Nanobody variants against competence protein ComFB

The target is competence protein ComFB from Deferribacterales: MSKINIYDIDKIKNINEKRVWELLINFYEEHPEFCTCRDCVLDVAAITLNTIPPHYQVSDDISTAIKKISDEEILKVILEAAIRVSKYPHHI

The starting nanobody, numbered sequentially along its chain: QLQLVESGGGLVQAGGSMRLSCAASGSSSPFWEGWHRQAPGKQRELVAAIMKGIEGYDDSVKGRFTISRDNTKNTVYLQMNSLKVEDTAVYYCARKEESYIGQLYWGQGTQVTVSS

Here is the predicted structure of the unmutated complex.
């Protein structure tokens, strides 16, 4: 049996997932002109997370993190993802 | 009552540049501003937006188009460089006011025609 098979992959976290979700909530509250259906919102979230640099760490404890992307940079990615999704509506 | 008036459109050769302007009258506090375009037979599409200094672009225009705002003139601009025939469309500005959640105001549109 491989020793590493007992390690828990759920200990590896993308530290930006919660940040992106919180910024998305505020974004859609301020911009109701963009579609807020489940599929559109999750598409924007996925595009945003796939566009920003990946930042995975072991646990959410303090770490000497490499430079974090700013909230302003994340919001720019969110806006551009929303523009892209608006061209491919899942409904109407 | 808020009115948006686009100007600056016209005929331009491919590879050329053009700047569109959208002047607002009777408005107070823009929250979000954007440029849309509609080509013949196509749906209107958002190509650029600006919200509190954060600019966003559609992939088809990124690197070629720049949205900007002059607060003193209450005017938003779209600088279009390296124009292509497929950029031919009627361009509309749109604005959301802080006072009216969810309401988007539209200009009448300005024609941009890019010839090869």
């Amino acid at each position: 049996m491989s020793k590493i098979n007992i390690y828990d992959i759920d200990k590896i976290k993308n530290i930006n997932e919660k940040r992106v979700w919180e910024l998305l909530i505020n974004f859609y509250e301020e911009h109701p002109e963009f579609c807020t259906c489940r599929d559109c919102v999750l598409d924007v979230a996925a595009i945003t997370l796939n566009t920003i640099p990946p930042h995975y760490q072991v646990s959410d404890d303090i770490s000497t993190a490499i430079k974090k992307i700013s909230d302003e940079e994340i919001l720019k990615v969110i806006l551009e993802a929303a523009i892209r999704v608006s061209k491919y509506p899942h409904h109407i | 009552q808020l009115q948006l008036v686009e100007s600056g459109g016209g005929l331009v050769q491919a590879g050329g540049s053009m700047r569109l302007s959208c002047a607002a009258s009777g408005s107070s506090s823009p929250f979000w501003e954007g440029w849309h375009r509609q080509a013949p037979g196509k749906q209107r599409e958002l190509v650029a937006a600006i919200m509190k200094g954060i600019e966003g672009y559609d992939d088809s225009v990124k690197g070629r188009f720049t949205i900007s705002r002059d607060n003193t003139k209450n005017t938003v601009y779209l600088q279009m460089n390296s124009l292509k025939v497929e950029d031919t469309a009627v361009y509309y500005c749109a604005r959301k006011e802080e006072s009216y959640i969810g309401q988007l105001y539209w200009g009448q549109g300005t024609q941009v025609t890019v010839s090869s």

All structures and binding outcomes here are computed predictions, and none has been measured.

Problem 1. With the starting nanobody as the baseline, what verdict describes the predicted binding consequence of I54T/Y57L?

Solution. Decline, and a large one. In the baseline's CDR2, I54 rests against target L75 and K76, while the backbone of Y57 hydrogen-bonds to target E80. The variant cannot be placed reliably. Lost hydrophobic packing may contribute, but neither replacement can be blamed alone.

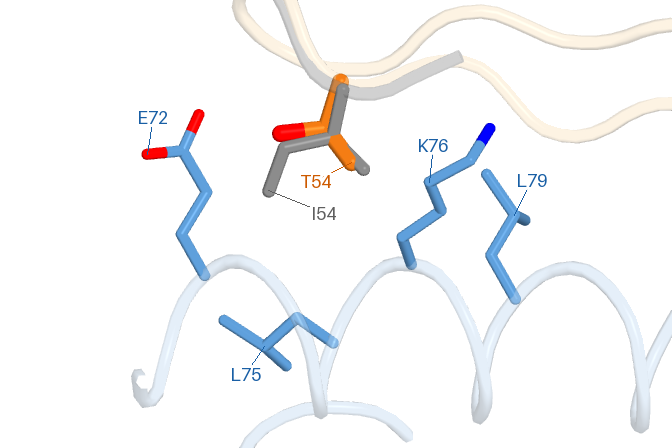
I54T overlaid on the baseline pose near target E72, L75, K76 and L79, with the old side chain gray, the new one orange and target residues blue. The close-ups each come from a single predicted structure, whose polar contacts are dashed; the discussion ignores those that don't recur across predictions.

Problem 2. Might the A49L variant be expected to bind the target more poorly?

Solution. Yes, poorer binding is expected. A49 in CDR2 sits against target L79, and with leucine the model finds no dependable binding position. The snug fit of a methyl group may leave little room for more.

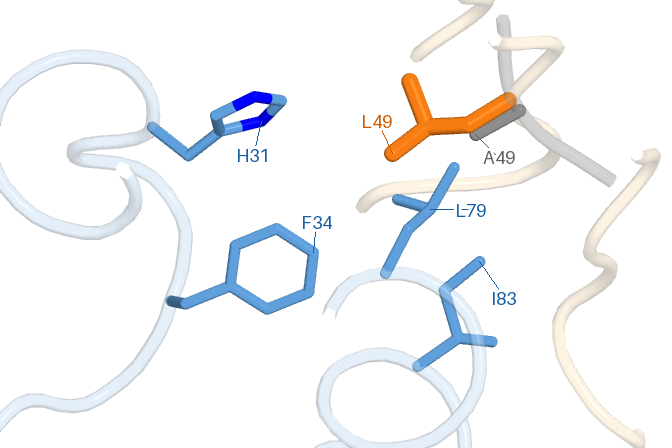
A49L beside target H31, F34, L79 and I83.

Problem 3. Statement: Y57K would impair recognition of the target. True?

Solution. True, recognition is predicted to suffer, and the variant's placement is uncertain. Lysine could in principle keep the backbone hydrogen bond to target E80, so the aromatic side chain probably contributes something of its own.

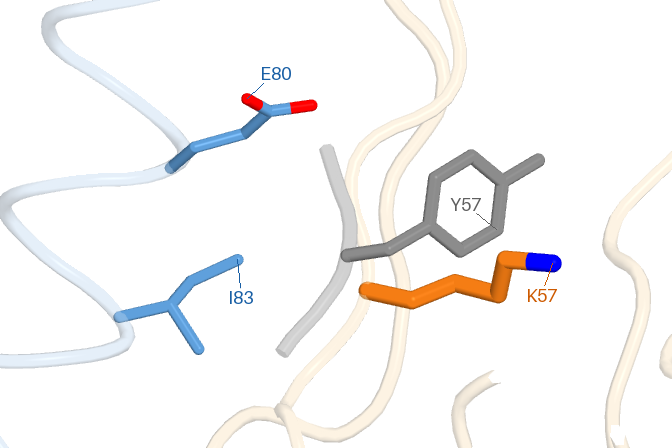
Y57K beside target E80 and I83.

Problem 4. Does A49D/I101W improve binding to the target?

Solution. No, predicted binding worsens, and no convincing complex emerges. Aspartate would put a charge against the target's hydrophobic L79, whereas I101 in CDR3 has no consistent contact to lose. A49D is the likelier cause, though this round does not separate them.

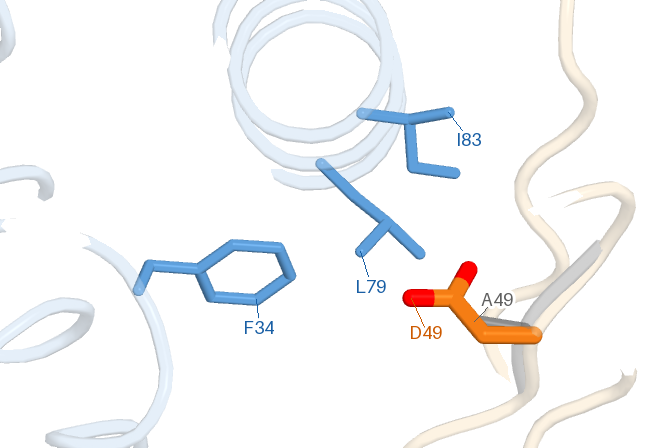
A49D overlaid on the baseline pose, with target F34, L79 and I83.

Problem 5. What does S99P/Y100N do to the binder's affinity for the target?

Solution. It raises predicted affinity, and this variant becomes the baseline. Neither original CDR3 residue touches the target consistently. Now P99 lies against target E30 and N100 grazes target P32, while binder K96 leaves P32. Proline may stiffen the loop helpfully, but the credit belongs to the pair.

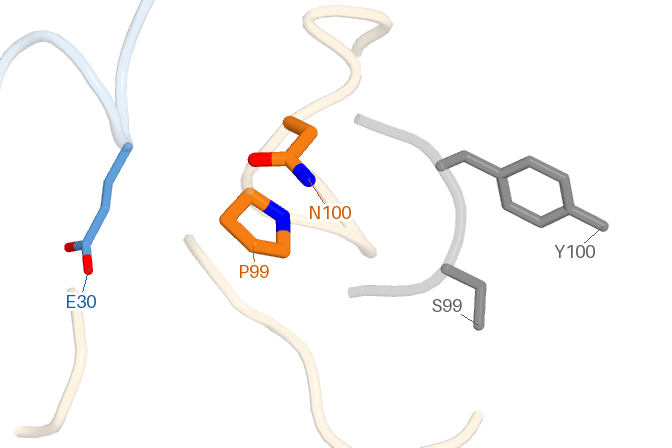
S99P/Y100N near target E30, with the old binder overlaid on the new pose.

Problem 6. What is the predicted binding consequence of K96Y?

Solution. Decline. In this baseline, K96 in CDR3 forms a salt bridge with target E33 and a hydrogen bond to the backbone of target E30. Tyrosine trades both for packing against target P32. Binder W32 gains contact with target E33, and binder F31 loses target H31. This acidic patch seems to prefer a positive charge.

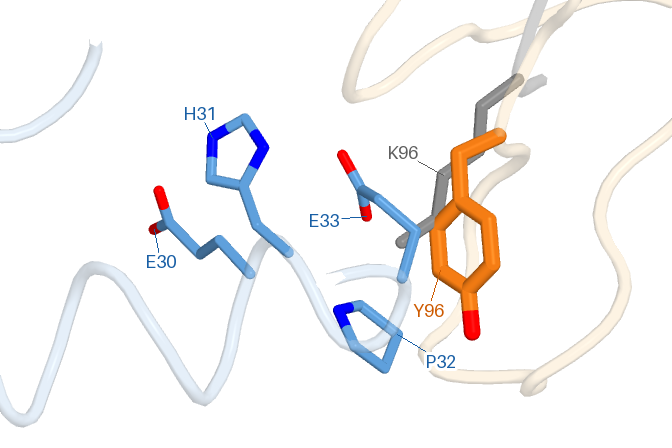
K96Y with target E30, H31, P32 and E33.

Problem 7. Might E55T be expected to weaken binding?

Solution. No; binding should be similar. This CDR2 position hydrogen-bonds to target K76 through its backbone, which threonine also does. Binder I54 loses a contact with target E72 at no evident cost. The baseline keeps E55.

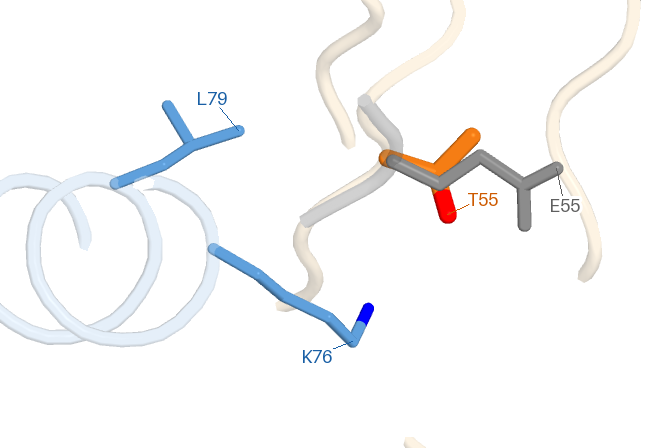
E55T beside target K76 and L79.

Problem 8. Statement: G102Y would impair recognition of the target. True?

Solution. Not true; predicted recognition improves, and Y102 joins the baseline. Glycine at this CDR3 position only brushes target E33, whereas tyrosine settles against target P32, and aromatic rings pair well with proline. Binder N100 also gains a backbone-to-backbone hydrogen bond with target E30, suggesting a better-seated loop.

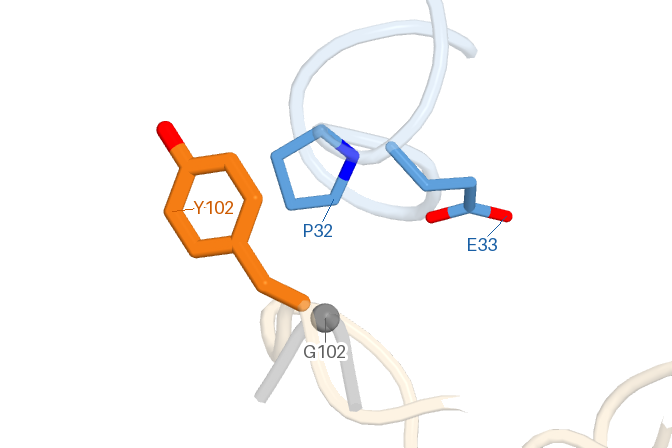
G102Y beside target P32 and E33.

Problem 9. Does I54D improve binding to the target?

Solution. No, it makes predicted binding far worse. Isoleucine nestles against target E72, L75 and K76, and the variant has no reliable placement. Aspartate probably sacrifices nonpolar packing and may be repelled by E72. The first round, with polar threonine here, fits a need for a hydrophobic residue.

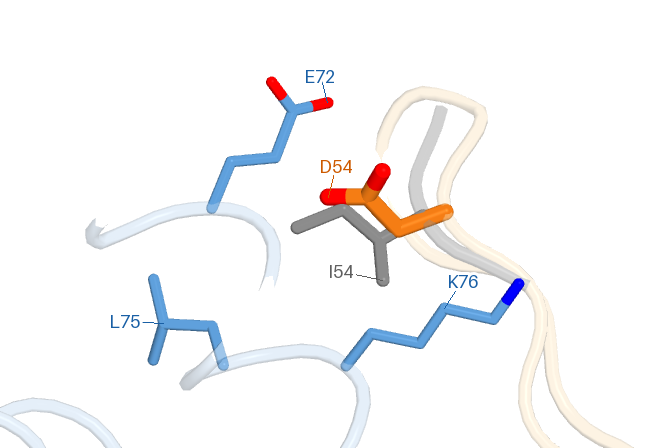
I54D with target E72, L75 and K76.

Problem 10. What does W32F do to the binder's affinity?

Solution. It raises computed affinity, so F32 enters the baseline. Tryptophan at this CDR1 position contacts target H31; phenylalanine keeps that contact and adds target F34. The smaller ring may fit more neatly against the two aromatic side chains.

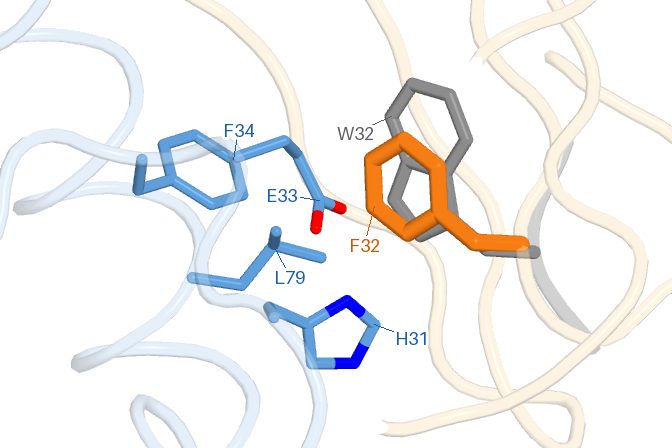
W32F with target H31, E33, F34 and L79.

Problem 11. Which verdict describes the predicted binding consequence of I101H?

Solution. None. Both residues merely skim target P32 and E33. Binder N100 loses a hydrogen bond to the backbone of target E29, without apparent penalty. The baseline retains I101.

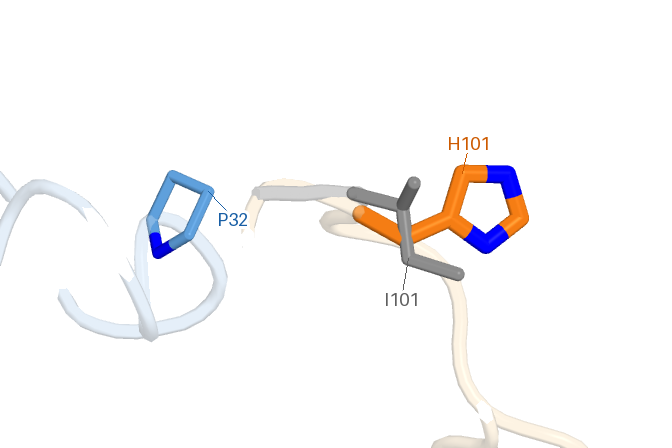
I101H beside target P32.

Problem 12. Might the F31L variant be expected to bind more poorly?

Solution. No; predicted binding is similar, and F31 stays. In CDR1, leucine scarcely reaches target E30 and H31, where phenylalanine packs. Binder P99 loses target E30, and binder N100 loses its hydrogen bonds to target E29 and E30. Possibly in compensation, binder M51 meets target L75 and binder K96 hydrogen-bonds to target H31.

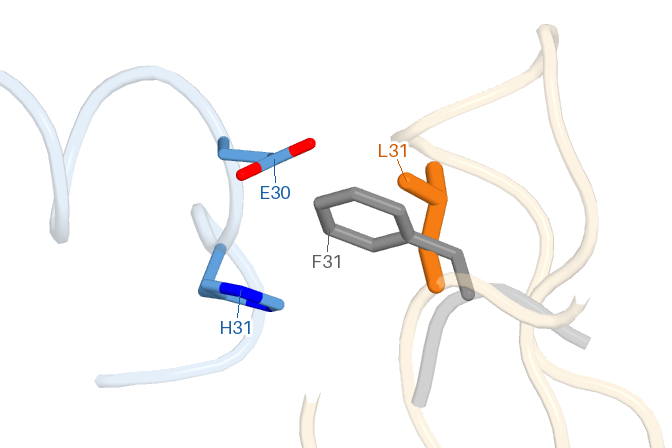
F31L beside target E30 and H31.

Problem 13. Statement: A49W/K52H would impair recognition of the target. True?

Solution. True, modelled recognition is severely impaired, with no trustworthy binding arrangement. In the baseline's CDR2, A49 meets target L79 while K52 hardly reaches target E30. Crowding by tryptophan would agree with the A49L result, although K52H may contribute.

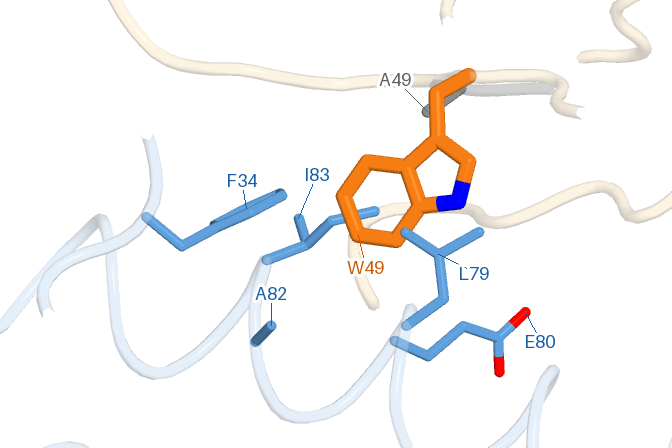
A49W overlaid on the baseline pose, with target F34, L79, E80, A82 and I83.

Problem 14. Does I101S improve binding to the target?

Solution. No, it is predicted to be roughly neutral and is not kept. Serine retains the glancing contacts with target P32 and E33 and adds another with E30. Hydrophobic bulk appears dispensable here.

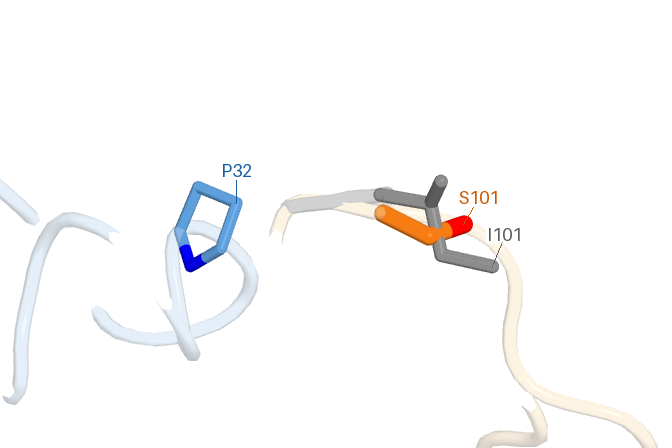
I101S beside target P32.

Problem 15. What does I101T do to the binder's affinity?

Solution. Nothing meaningful; predicted affinity holds steady, and the baseline stands. Like serine, threonine lightly touches target E30 as well as P32 and E33, as might be expected at the edge of an interface.

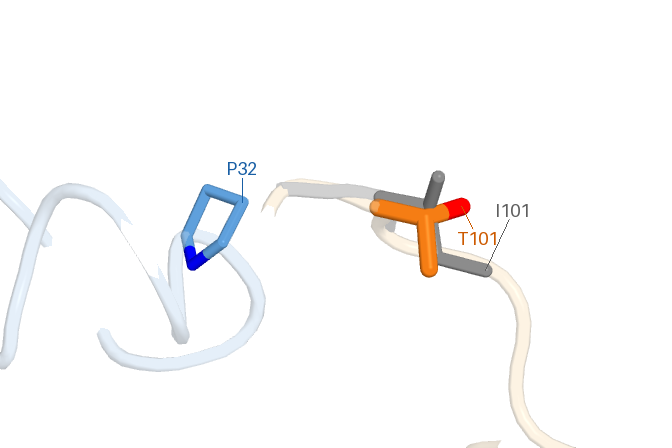
I101T beside target P32.

Problem 16. What binding consequence is predicted for K52R?

Solution. None. Arginine turns lysine's faint contact with target E30 into a salt bridge, yet brings no clear gain, perhaps because water competes for exposed charges. K52 stays.

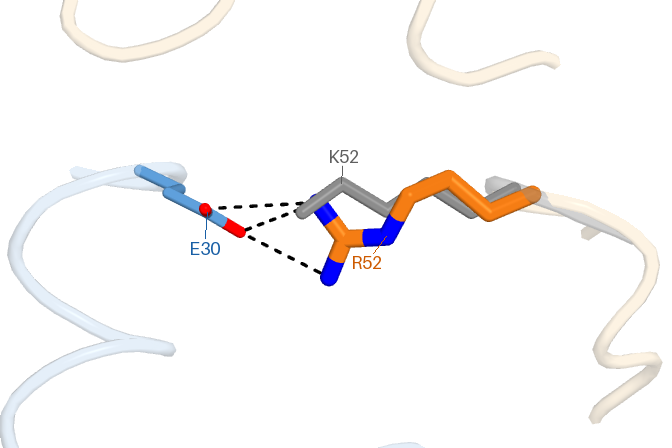
K52R beside target E30.

The best design of the series carries W32F/S99P/Y100N/G102Y and is predicted to bind far better than the start, with moderate confidence in its modelled interface. Its sequence is: QLQLVESGGGLVQAGGSMRLSCAASGSSSPFFEGWHRQAPGKQRELVAAIMKGIEGYDDSVKGRFTISRDNTKNTVYLQMNSLKVEDTAVYYCARKEEPNIYQLYWGQGTQVTVSS

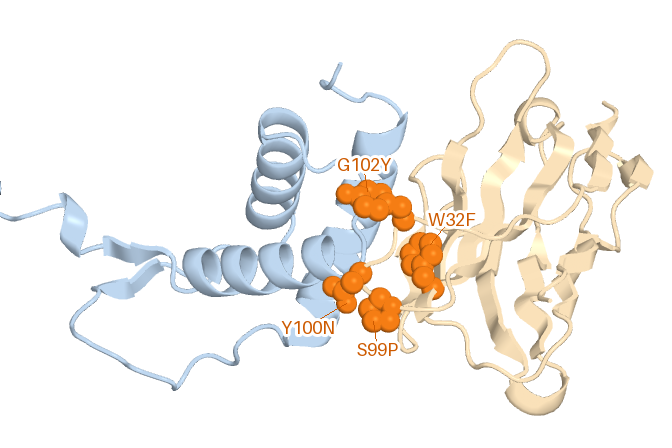
The final complex, with the target pale blue, the binder pale orange and side chains that differ from the start as orange spheres.

Along the target's helix from L75 to K87, the predictions favor a close nonpolar fit from CDR2: a small residue at 49, a hydrophobic one at 54 and tyrosine at 57. Binder L46 and M51 add packing, and salt bridges join binder E45 and D58 to target K87 and binder K62 to target E80, though no round tests these five positions.

Around target E29 to F34, the predictions favor a binder with phenylalanine rather than tryptophan at 32, positively charged lysine at 96, the proline and asparagine pair at 99 and 100, and an aromatic ring at 102. Binder positions 31, 52, 55 and 101 tolerate the single replacements tried, without gaining from them. The changes to avoid are bulk or, probably, charge at 49, a charged or possibly any polar residue at 54, loss of the ring at 57, and loss of the lysine at 96.